Interviewer: The target is a thiamine-binding protein from Micrococcales: MIVAFSIAPGSPDESGSYAAAVAEAVRIVRSSGLPHETNAMFTNIEGEWDEVFGVLKQCTEAMTAHHPRVSLVVKADIRPGHTGMLTSKVRRIDEVLGEG

The starting antibody Fv, with heavy (HC) and light (LC) chains each numbered sequentially, is: VH: QVQLQQSDAELVKPGASVKISCKASGYSATISILHWAKQKPEQGLEWIGYIRASEGDIKYNEKFKGKATLTADKSSSTAYMQLNSLTSEDSAVYFCKRPPFFHWGQGTTLTVSS VL: DIQMTQSPASLSVSVGETVTITCRASENIDGVLAWYQQKQGKSPQLLVYAADVLKDGVPSRFSGSGSGTQYSLKINSLQSEDFGSYYCQHLDEKSITFGGGTRLEIK

Here is the predicted structure of the unmutated complex.
């Protein structure tokens, strides 16, 4: 499955920033060893159910350890028996557009 | 919970080959990432490589290129590591594992004795 | 490739003591570092990941710290079940690098 998620504390730090909280989540995703990519709005991760939601749980728990409220938005694309969806979605678009 | 079951301990002669298996129920060894590691007695852990067979995505630690071959069988959902041209330096416990947050197999002890 | 240097290689201590194990990376690893405990004859067990995040169910006497190239695992008030081997681990994309290990023995 592939999941796009966004996680943030309920309020920014004293400077109005979420950067420290977001950096923590990024370190956890990088530490998971799952295929991933981050864009301006979401972090995408791919894996089996327990792998992906295990990572989401760890990001949430690490953030709630320092923040009384956490916002988590999740979209999942679940295709049993399929992998490489992070790269294959881009490849399919390139194929449709053609290369010349 | 997914558990990784590895094949039984092996006692083999130098020069032979061995194939160690790693099977999981509820986790596809062919469509998910599996890592392999070596641990000699009184020595640390060494990463051998990973395989994601469904993507043809395989990478070896340079130290193990030519020694180890990682494969998987979709029909049995089993990953394999073959070790070739065995010497006493290959005597070790070999582990398969899911990505770093997740469980290790129980290990397979390989003894190469002359 | 990134190298991980772990120290000490072995340590002999008594129950109740405080222990610090260190791991140094050859370059900045941005906190992508895990600590494992391994009992003799068993598979490694994850203690800490992302440098300082304690895995659920691991006793609070364990703690991880560090940034950049230098990282530490601290064990406060060491218990008899804490003896065994400890390894740091870095993940660079999909490649794993282990530290050399620390054998923690009862004095």
């Amino acid at each position: 499955m592939i999941v796009a998620f966004s996680i943030a504390p309920g309020s920014p730090d004293e400077s109005g920033s979420y950067a420290a909280a977001v950096a923590e989540a990024v370190r956890i995703v990088r530490s998971s060893g799952l295929p991933h990519e981050t864009n301006a709005m979401f972090t995408n991760i791919e894996g089996e159910w327990d792998e992906v939601f295990g990572v989401l749980k760890q990001c949430t728990e690490a953030m709630t350890a320092h923040h009384p409220r956490v916002s988590l938005v999740v979209k999942a694309d679940i295709r049993p028996g399929h992998t490489g969806m992070l790269t294959s979605k881009v490849r399919r678009i390139d194929e449709v557009l053609g290369e010349g | 919970q997914v558990q990784l079951q590895q094949s039984d301990a092996e006692l083999v002669k130098p020069g032979a080959s061995v194939k160690i298996s790693c099977k999981a129920s509820g986790y596809s060894a062919t469509i998910s990432i599996l890592h392999w590691a070596k641990q000699k007695p009184e020595q640390g852990l060494e990463w051998i490589g990973y395989i994601r067979a469904s993507e043809g995505d395989i990478k070896y630690n340079e130290k193990f290129k030519g020694k180890a071959t990682l494969t998987a069988d979709k029909s049995s959902s089993t990953a394999y590591m073959q070790l070739n041209s065995l010497t006493s330096e290959d005597s070790a416990v070999y582990f398969c594992k899911r990505p770093p947050f997740f469980h290790w197999g129980q290990g397979t002890t390989l003894t190469v004795s002359s | 490739d990134i190298q991980m240097t772990q120290s000490p290689a072995s340590l002999s201590v008594s129950v109740g003591e405080t222990v610090t194990i260190t791991c140094r990376a050859s370059e900045n690893i941005d906190g992508v570092l895990a600590w494992y405990q391994q009992k003799q004859g068993k598979s490694p067990q994850l203690l800490v990941y992302a440098a300082d995040v304690l895995k659920d169910g691991v006793p609070s006497r364990f703690s991880g710290s560090g940034s950049g190239t230098q990282y530490s695992l601290k064990i406060n008030s060491l218990q008899s079940e804490d003896f065994g081997s400890y390894y740091c681990q870095h993940l660079d994309e999909k490649s794993i690098t282990f530290g050399g290990g620390t054998r923690l023995e009862i004095k």

Designer: All structures and outcomes here are computed predictions, untested by experiment.

Interviewer: The first round changes HC P to T at position 100 and LC A to Y at position 50. Does the binder become less sticky?

Designer: Yes, it is predicted to be less sticky. HC T100 hydrogen-bonds to target S31's backbone, but LC Y50 loses alanine's contact with target I28, and LC D30 and V32 lose their hold on target R30. The bulky ring may displace the light chain, though neither replacement is isolated.

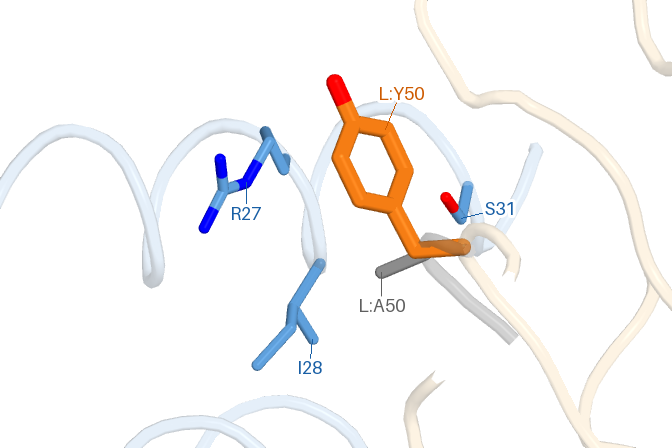
LC A to Y at position 50, old side chain gray and new orange, with target R27, I28 and S31 in blue. Each close-up shows one of several predicted models, with close polar atoms joined by dashes; the text counts only contacts that most of the models share.

Interviewer: Is binding lower or higher after HC I to R at position 31 and LC V to L at position 53?

Designer: Higher, as modelled, making this the running best. HC R31 still lies against target G81 and T83 and adds a salt bridge to E48. The longer LC L53 reaches beyond target I28 to E24 and A62. Either could explain the gain.

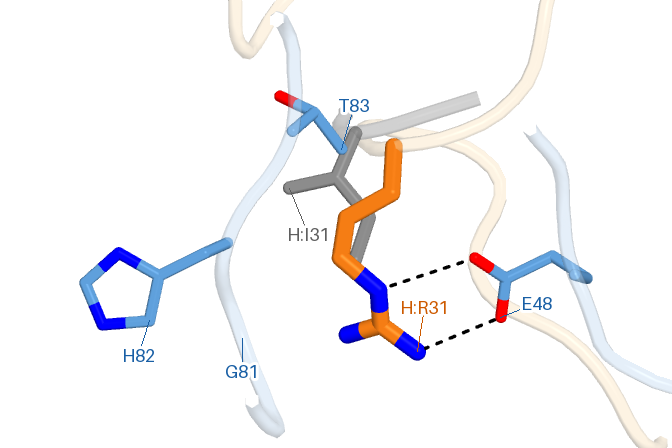
HC I to R at position 31, with target E48, G81, H82 and T83.

Interviewer: Might HC I in place of proline, that is, P to I at position 100, bind more poorly?

Designer: No, similar binding is expected, so it is not kept. Proline only grazes the target, whereas isoleucine nestles against its S32, L34, E51 and V55. The contacts don't explain why that brings no gain.

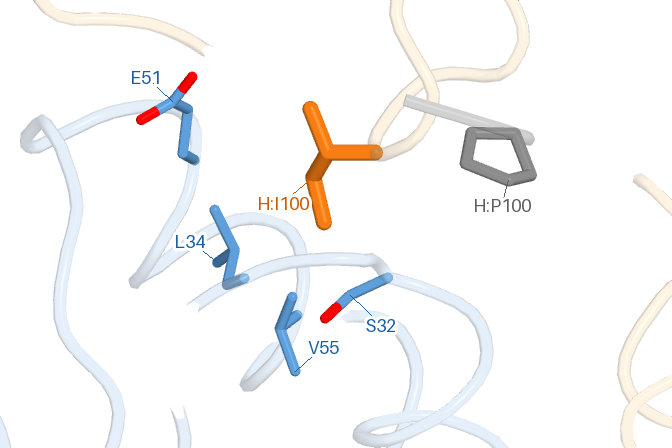
HC P to I at position 100, with target S32, L34, E51 and V55.

Interviewer: Does HC I to S at position 33 favor binding or disfavor it?

Designer: Neither, the prediction suggests, and isoleucine stays. Serine largely gives up target P35, and HC R52 loses its salt bridge to target E46. That arginine now leans on P35, perhaps compensating.

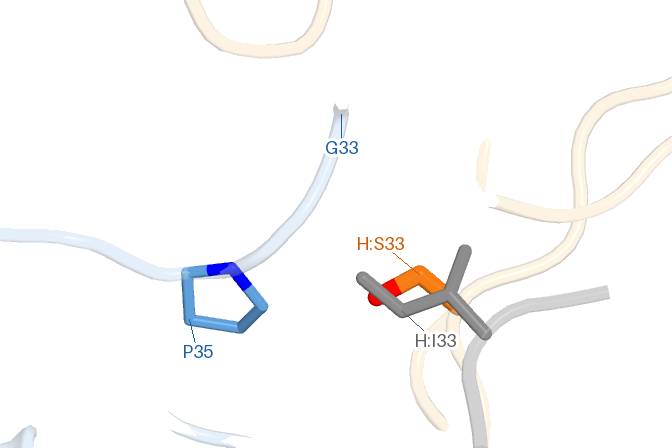
HC I to S at position 33, with target G33 and P35.

Interviewer: How does HC P to A at position 100 affect the thermodynamic favorability of binding?

Designer: Predicted favorability goes up, and alanine joins the running best. HC A100 forms a backbone-to-backbone hydrogen bond with target S32, plausibly because alanine has the amide hydrogen that proline lacks. HC P99 also regains target L34, although LC Y49 loses its hydrogen bond to target Q58.

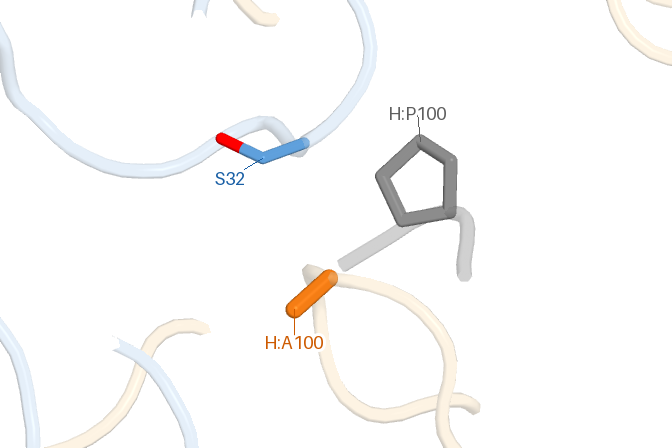
HC P to A at position 100, with target S32.

Interviewer: Say we change HC S to N at position 54 and HC F to L at position 101. Gain, loss or no real change?

Designer: No real change is predicted, so neither carries forward. HC N54 forfeits serine's hydrogen bond to target T83. HC L101 trades target S31, S32 and Q58 for D50, E51 and G54. The effects may cancel or both be small.

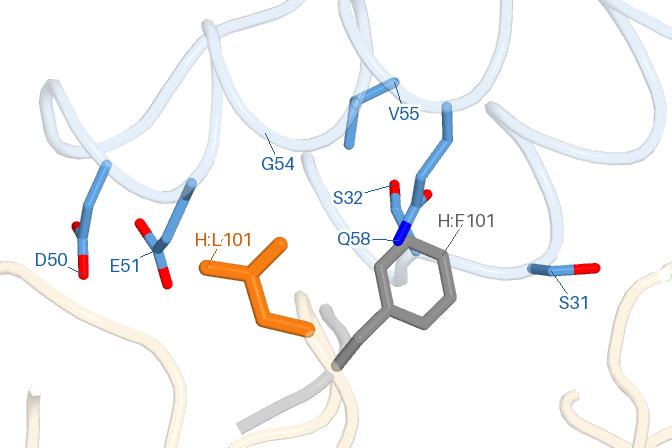
HC F to L at position 101, with target S31, S32, D50, E51, G54 and Q58.

Interviewer: With HC F to G at position 102, is the binder less sticky?

Designer: Yes, according to the prediction. The ring rests against target D50 and E51, while glycine makes no lasting contact. Losing that surface, and perhaps loosening the loop, is the likely cost.

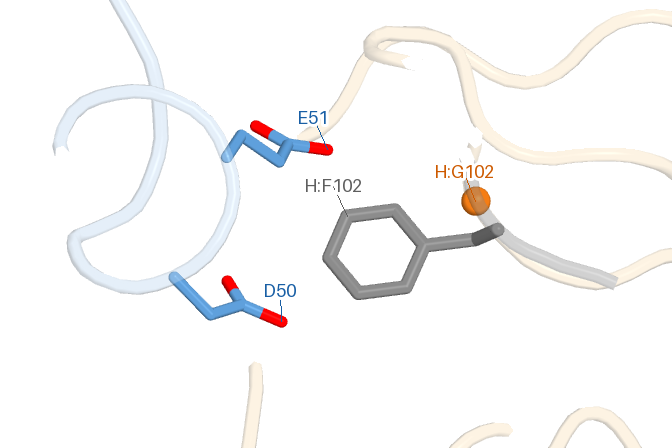
HC F to G at position 102, with target D50 and E51.

Interviewer: Is binding lower or higher with HC F to E at position 102 and LC Y to W at position 49?

Designer: Computed binding is lower. HC E102 leaves target D50 and E51, whose negative charges probably repel it. LC W49 keeps target I28 and Q58 and adds S31, but its own effect can't be separated.

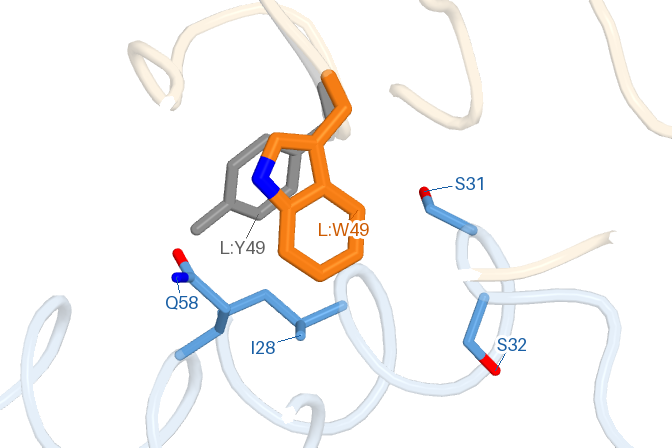
LC Y to W at position 49, with target I28, S31, S32 and Q58.

Interviewer: Might LC A to T at position 50 give poorer binding?

Designer: Yes, poorer binding is expected. Threonine still touches target R27 and I28, but the backbone hydrogen bond that alanine makes to R27 in the running best disappears. There may be little room for more than a methyl group.

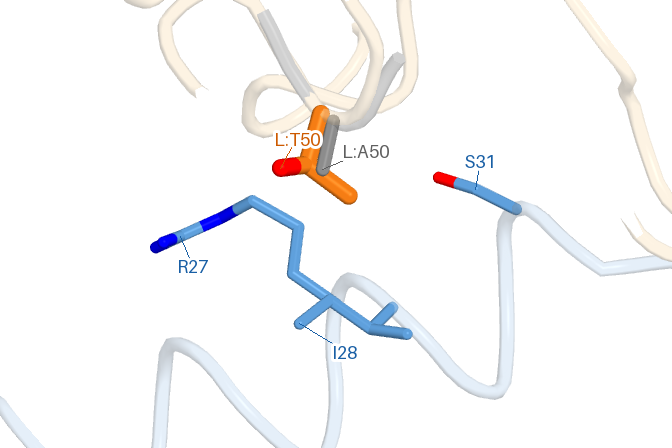
LC A to T at position 50, with target R27, I28 and S31.

Interviewer: Do HC I to V at position 33 and LC D to W at position 30 favor binding or disfavor it?

Designer: Together they are predicted to disfavor it. The shorter HC V33 only brushes target P35, and uncharged LC W30 gives up the salt bridge to target R30 with little contact in return.

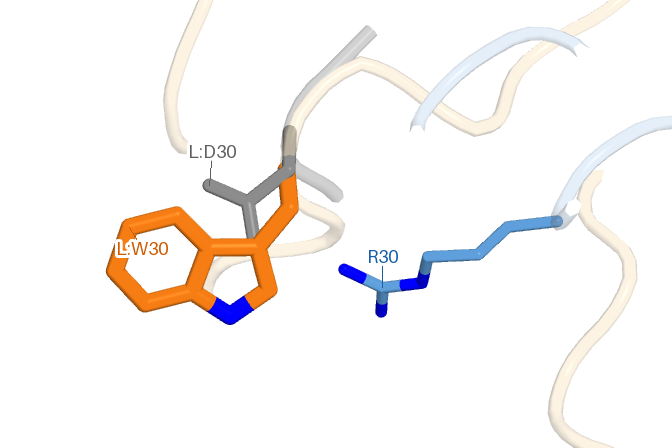
LC D to W at position 30, with target R30.

Interviewer: What does LC D to Q at position 30 do to the favorability of binding?

Designer: It is essentially unaffected in the model, and aspartate stays. Glutamine swaps the salt bridge with target R30 for a hydrogen bond, suggesting that a neutral polar partner suffices.

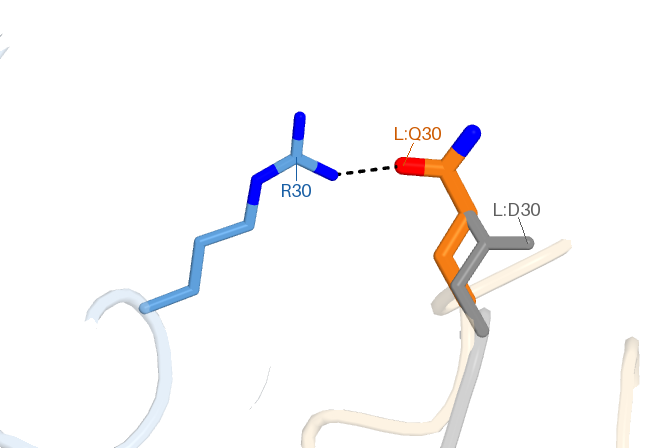
LC D to Q at position 30, with target R30.

Interviewer: Suppose we change LC V to D at position 32 and LC Y to T at position 49. Gain, loss or neither?

Designer: A large predicted loss. LC D32 keeps target R30 but loses S31, and LC T49 falls short of target I28 and scarcely reaches Q58. The salt bridge from LC D30 also breaks. Removing nonpolar surface probably loosens the fit against this target helix.

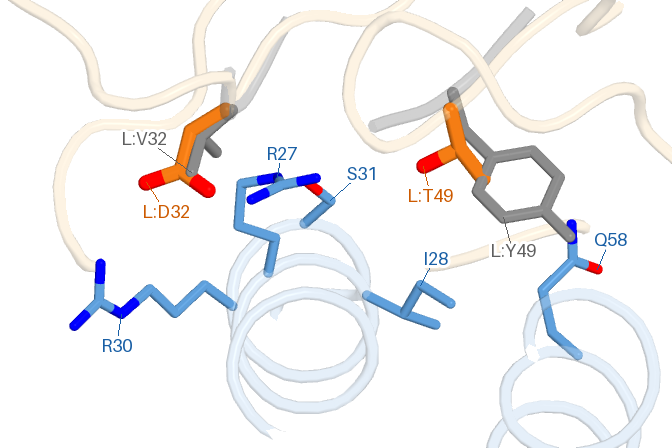
LC V to D at position 32 and Y to T at position 49, with target I28, R30, S31 and Q58.

Interviewer: Is the binder less sticky with LC Y to F at position 49 and LC L to T at position 91?

Designer: No, it is modelled as about equally sticky, and neither is kept. LC F49 preserves contact with target I28 and Q58, suggesting the hydroxyl is dispensable. LC T91 meets target S31 where leucine meets G33.

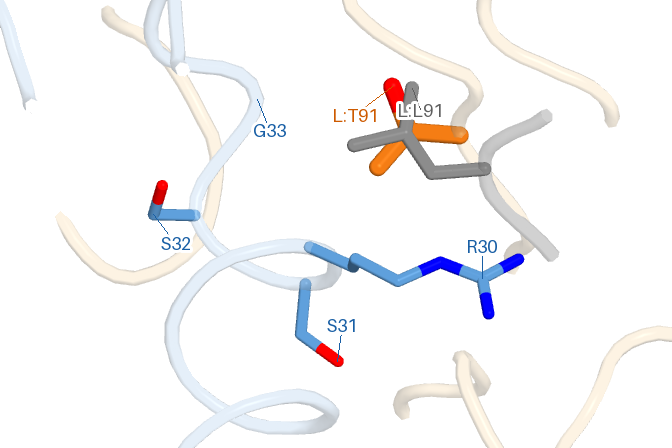
LC L to T at position 91, with target R30, S31, S32 and G33.

Interviewer: Is binding lower or higher after HC F to I at position 101 and LC V to K at position 32?

Designer: Far lower, by prediction. Both positions lose target S31, and LC D30 loses its salt bridge. LC K32 puts a positive charge beside target R30, a plausible penalty, though this round doesn't isolate it.

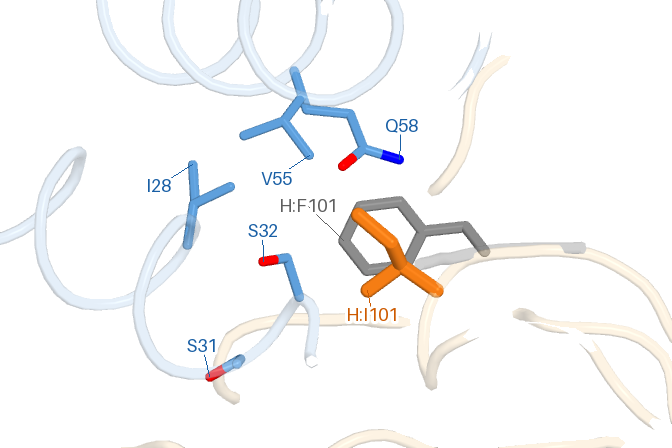
HC F to I at position 101, with target I28, S31, S32, V55 and Q58.

Interviewer: Might HC S to P at position 54 with LC A to S at position 50 bind more poorly?

Designer: Yes, weaker binding is expected. HC P54 lacks the hydroxyl to bond with target T83, while LC S50 loses target I28 and the backbone hydrogen bond to R27. Either could be responsible.

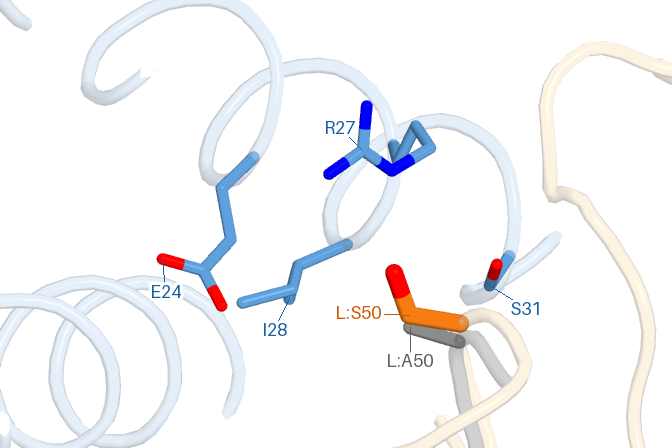
LC A to S at position 50, with target E24, R27, I28 and S31.

Interviewer: Do HC P to S at position 99 and HC F to L at position 101 favor binding or disfavor it?

Designer: They favor it in the prediction, and both enter the running best. HC S99 exchanges proline's contact with target L34 for a hydrogen bond to S32's backbone. HC L101 again shifts to target D50, E51 and G54, while HC F102 lets go and HC A100 gains target L34 and E51. The earlier pairing with leucine brings no gain, hinting at serine, but neither appears alone.

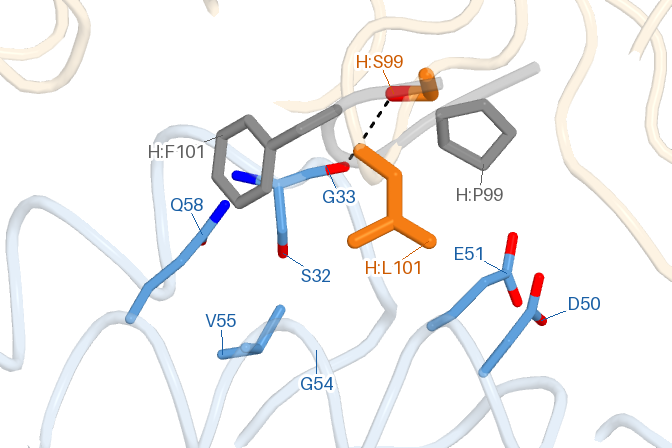
HC P to S at position 99 and F to L at position 101, with target S32, D50, E51, G54 and Q58.

Interviewer: How does the favorability of binding respond to HC I to V at position 33 and HC R to V at position 52?

Designer: It drops sharply in the model. Neither valine holds onto the target. HC I33 is already marginal, so the likelier cause is losing HC R52's salt bridge to target E46 and contact with T83. HC R31's bridge to target E48 also breaks.

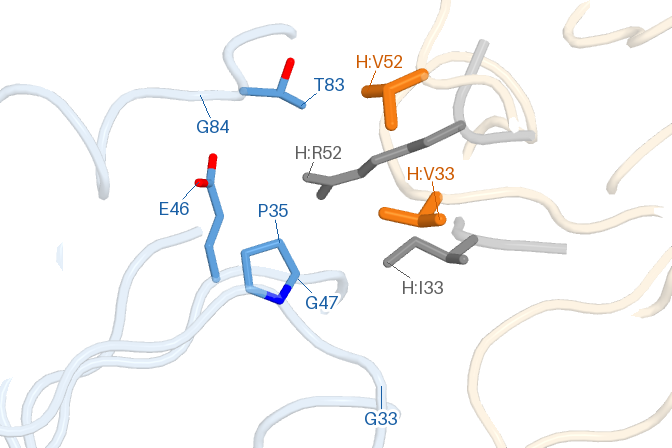
HC I to V at position 33 and R to V at position 52, with target G33, P35, E46 and T83.

Interviewer: Which design is best overall?

Designer: The one carrying HC R31, S99, A100 and L101 with LC L53. It has a confidently modelled interface and is predicted to bind far better than the start: VH: QVQLQQSDAELVKPGASVKISCKASGYSATRSILHWAKQKPEQGLEWIGYIRASEGDIKYNEKFKGKATLTADKSSSTAYMQLNSLTSEDSAVYFCKRSALFHWGQGTTLTVSS VL: DIQMTQSPASLSVSVGETVTITCRASENIDGVLAWYQQKQGKSPQLLVYAADLLKDGVPSRFSGSGSGTQYSLKINSLQSEDFGSYYCQHLDEKSITFGGGTRLEIK

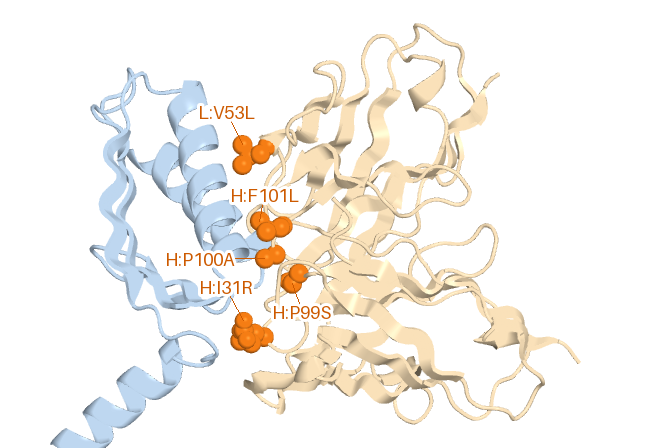
The final complex, target pale blue and binder pale orange, with side chains that differ from the start as orange spheres.

Interviewer: What does this target want from a binder?

Designer: The predictions favor arginines at HC 31, 52 and 98 facing target E48, E46 and the D50 and E51 pair, with hydrogen-bonding side chains at HC 54 and 55 beside target T83. They prefer small residues to proline at HC 100 and possibly 99, bonding to target S32's backbone, with leucine at HC 101 alongside.

Along the target helix bearing I28 and R30, they favor an acidic or polar LC 30, a compact nonpolar LC 32, an aromatic LC 49, alanine at LC 50 and leucine at LC 53. They discourage enlarging LC 50, charging LC 32, shrinking LC 49 or HC 52, and placing glycine or glutamate at HC 102, though most of those warnings rest on paired replacements.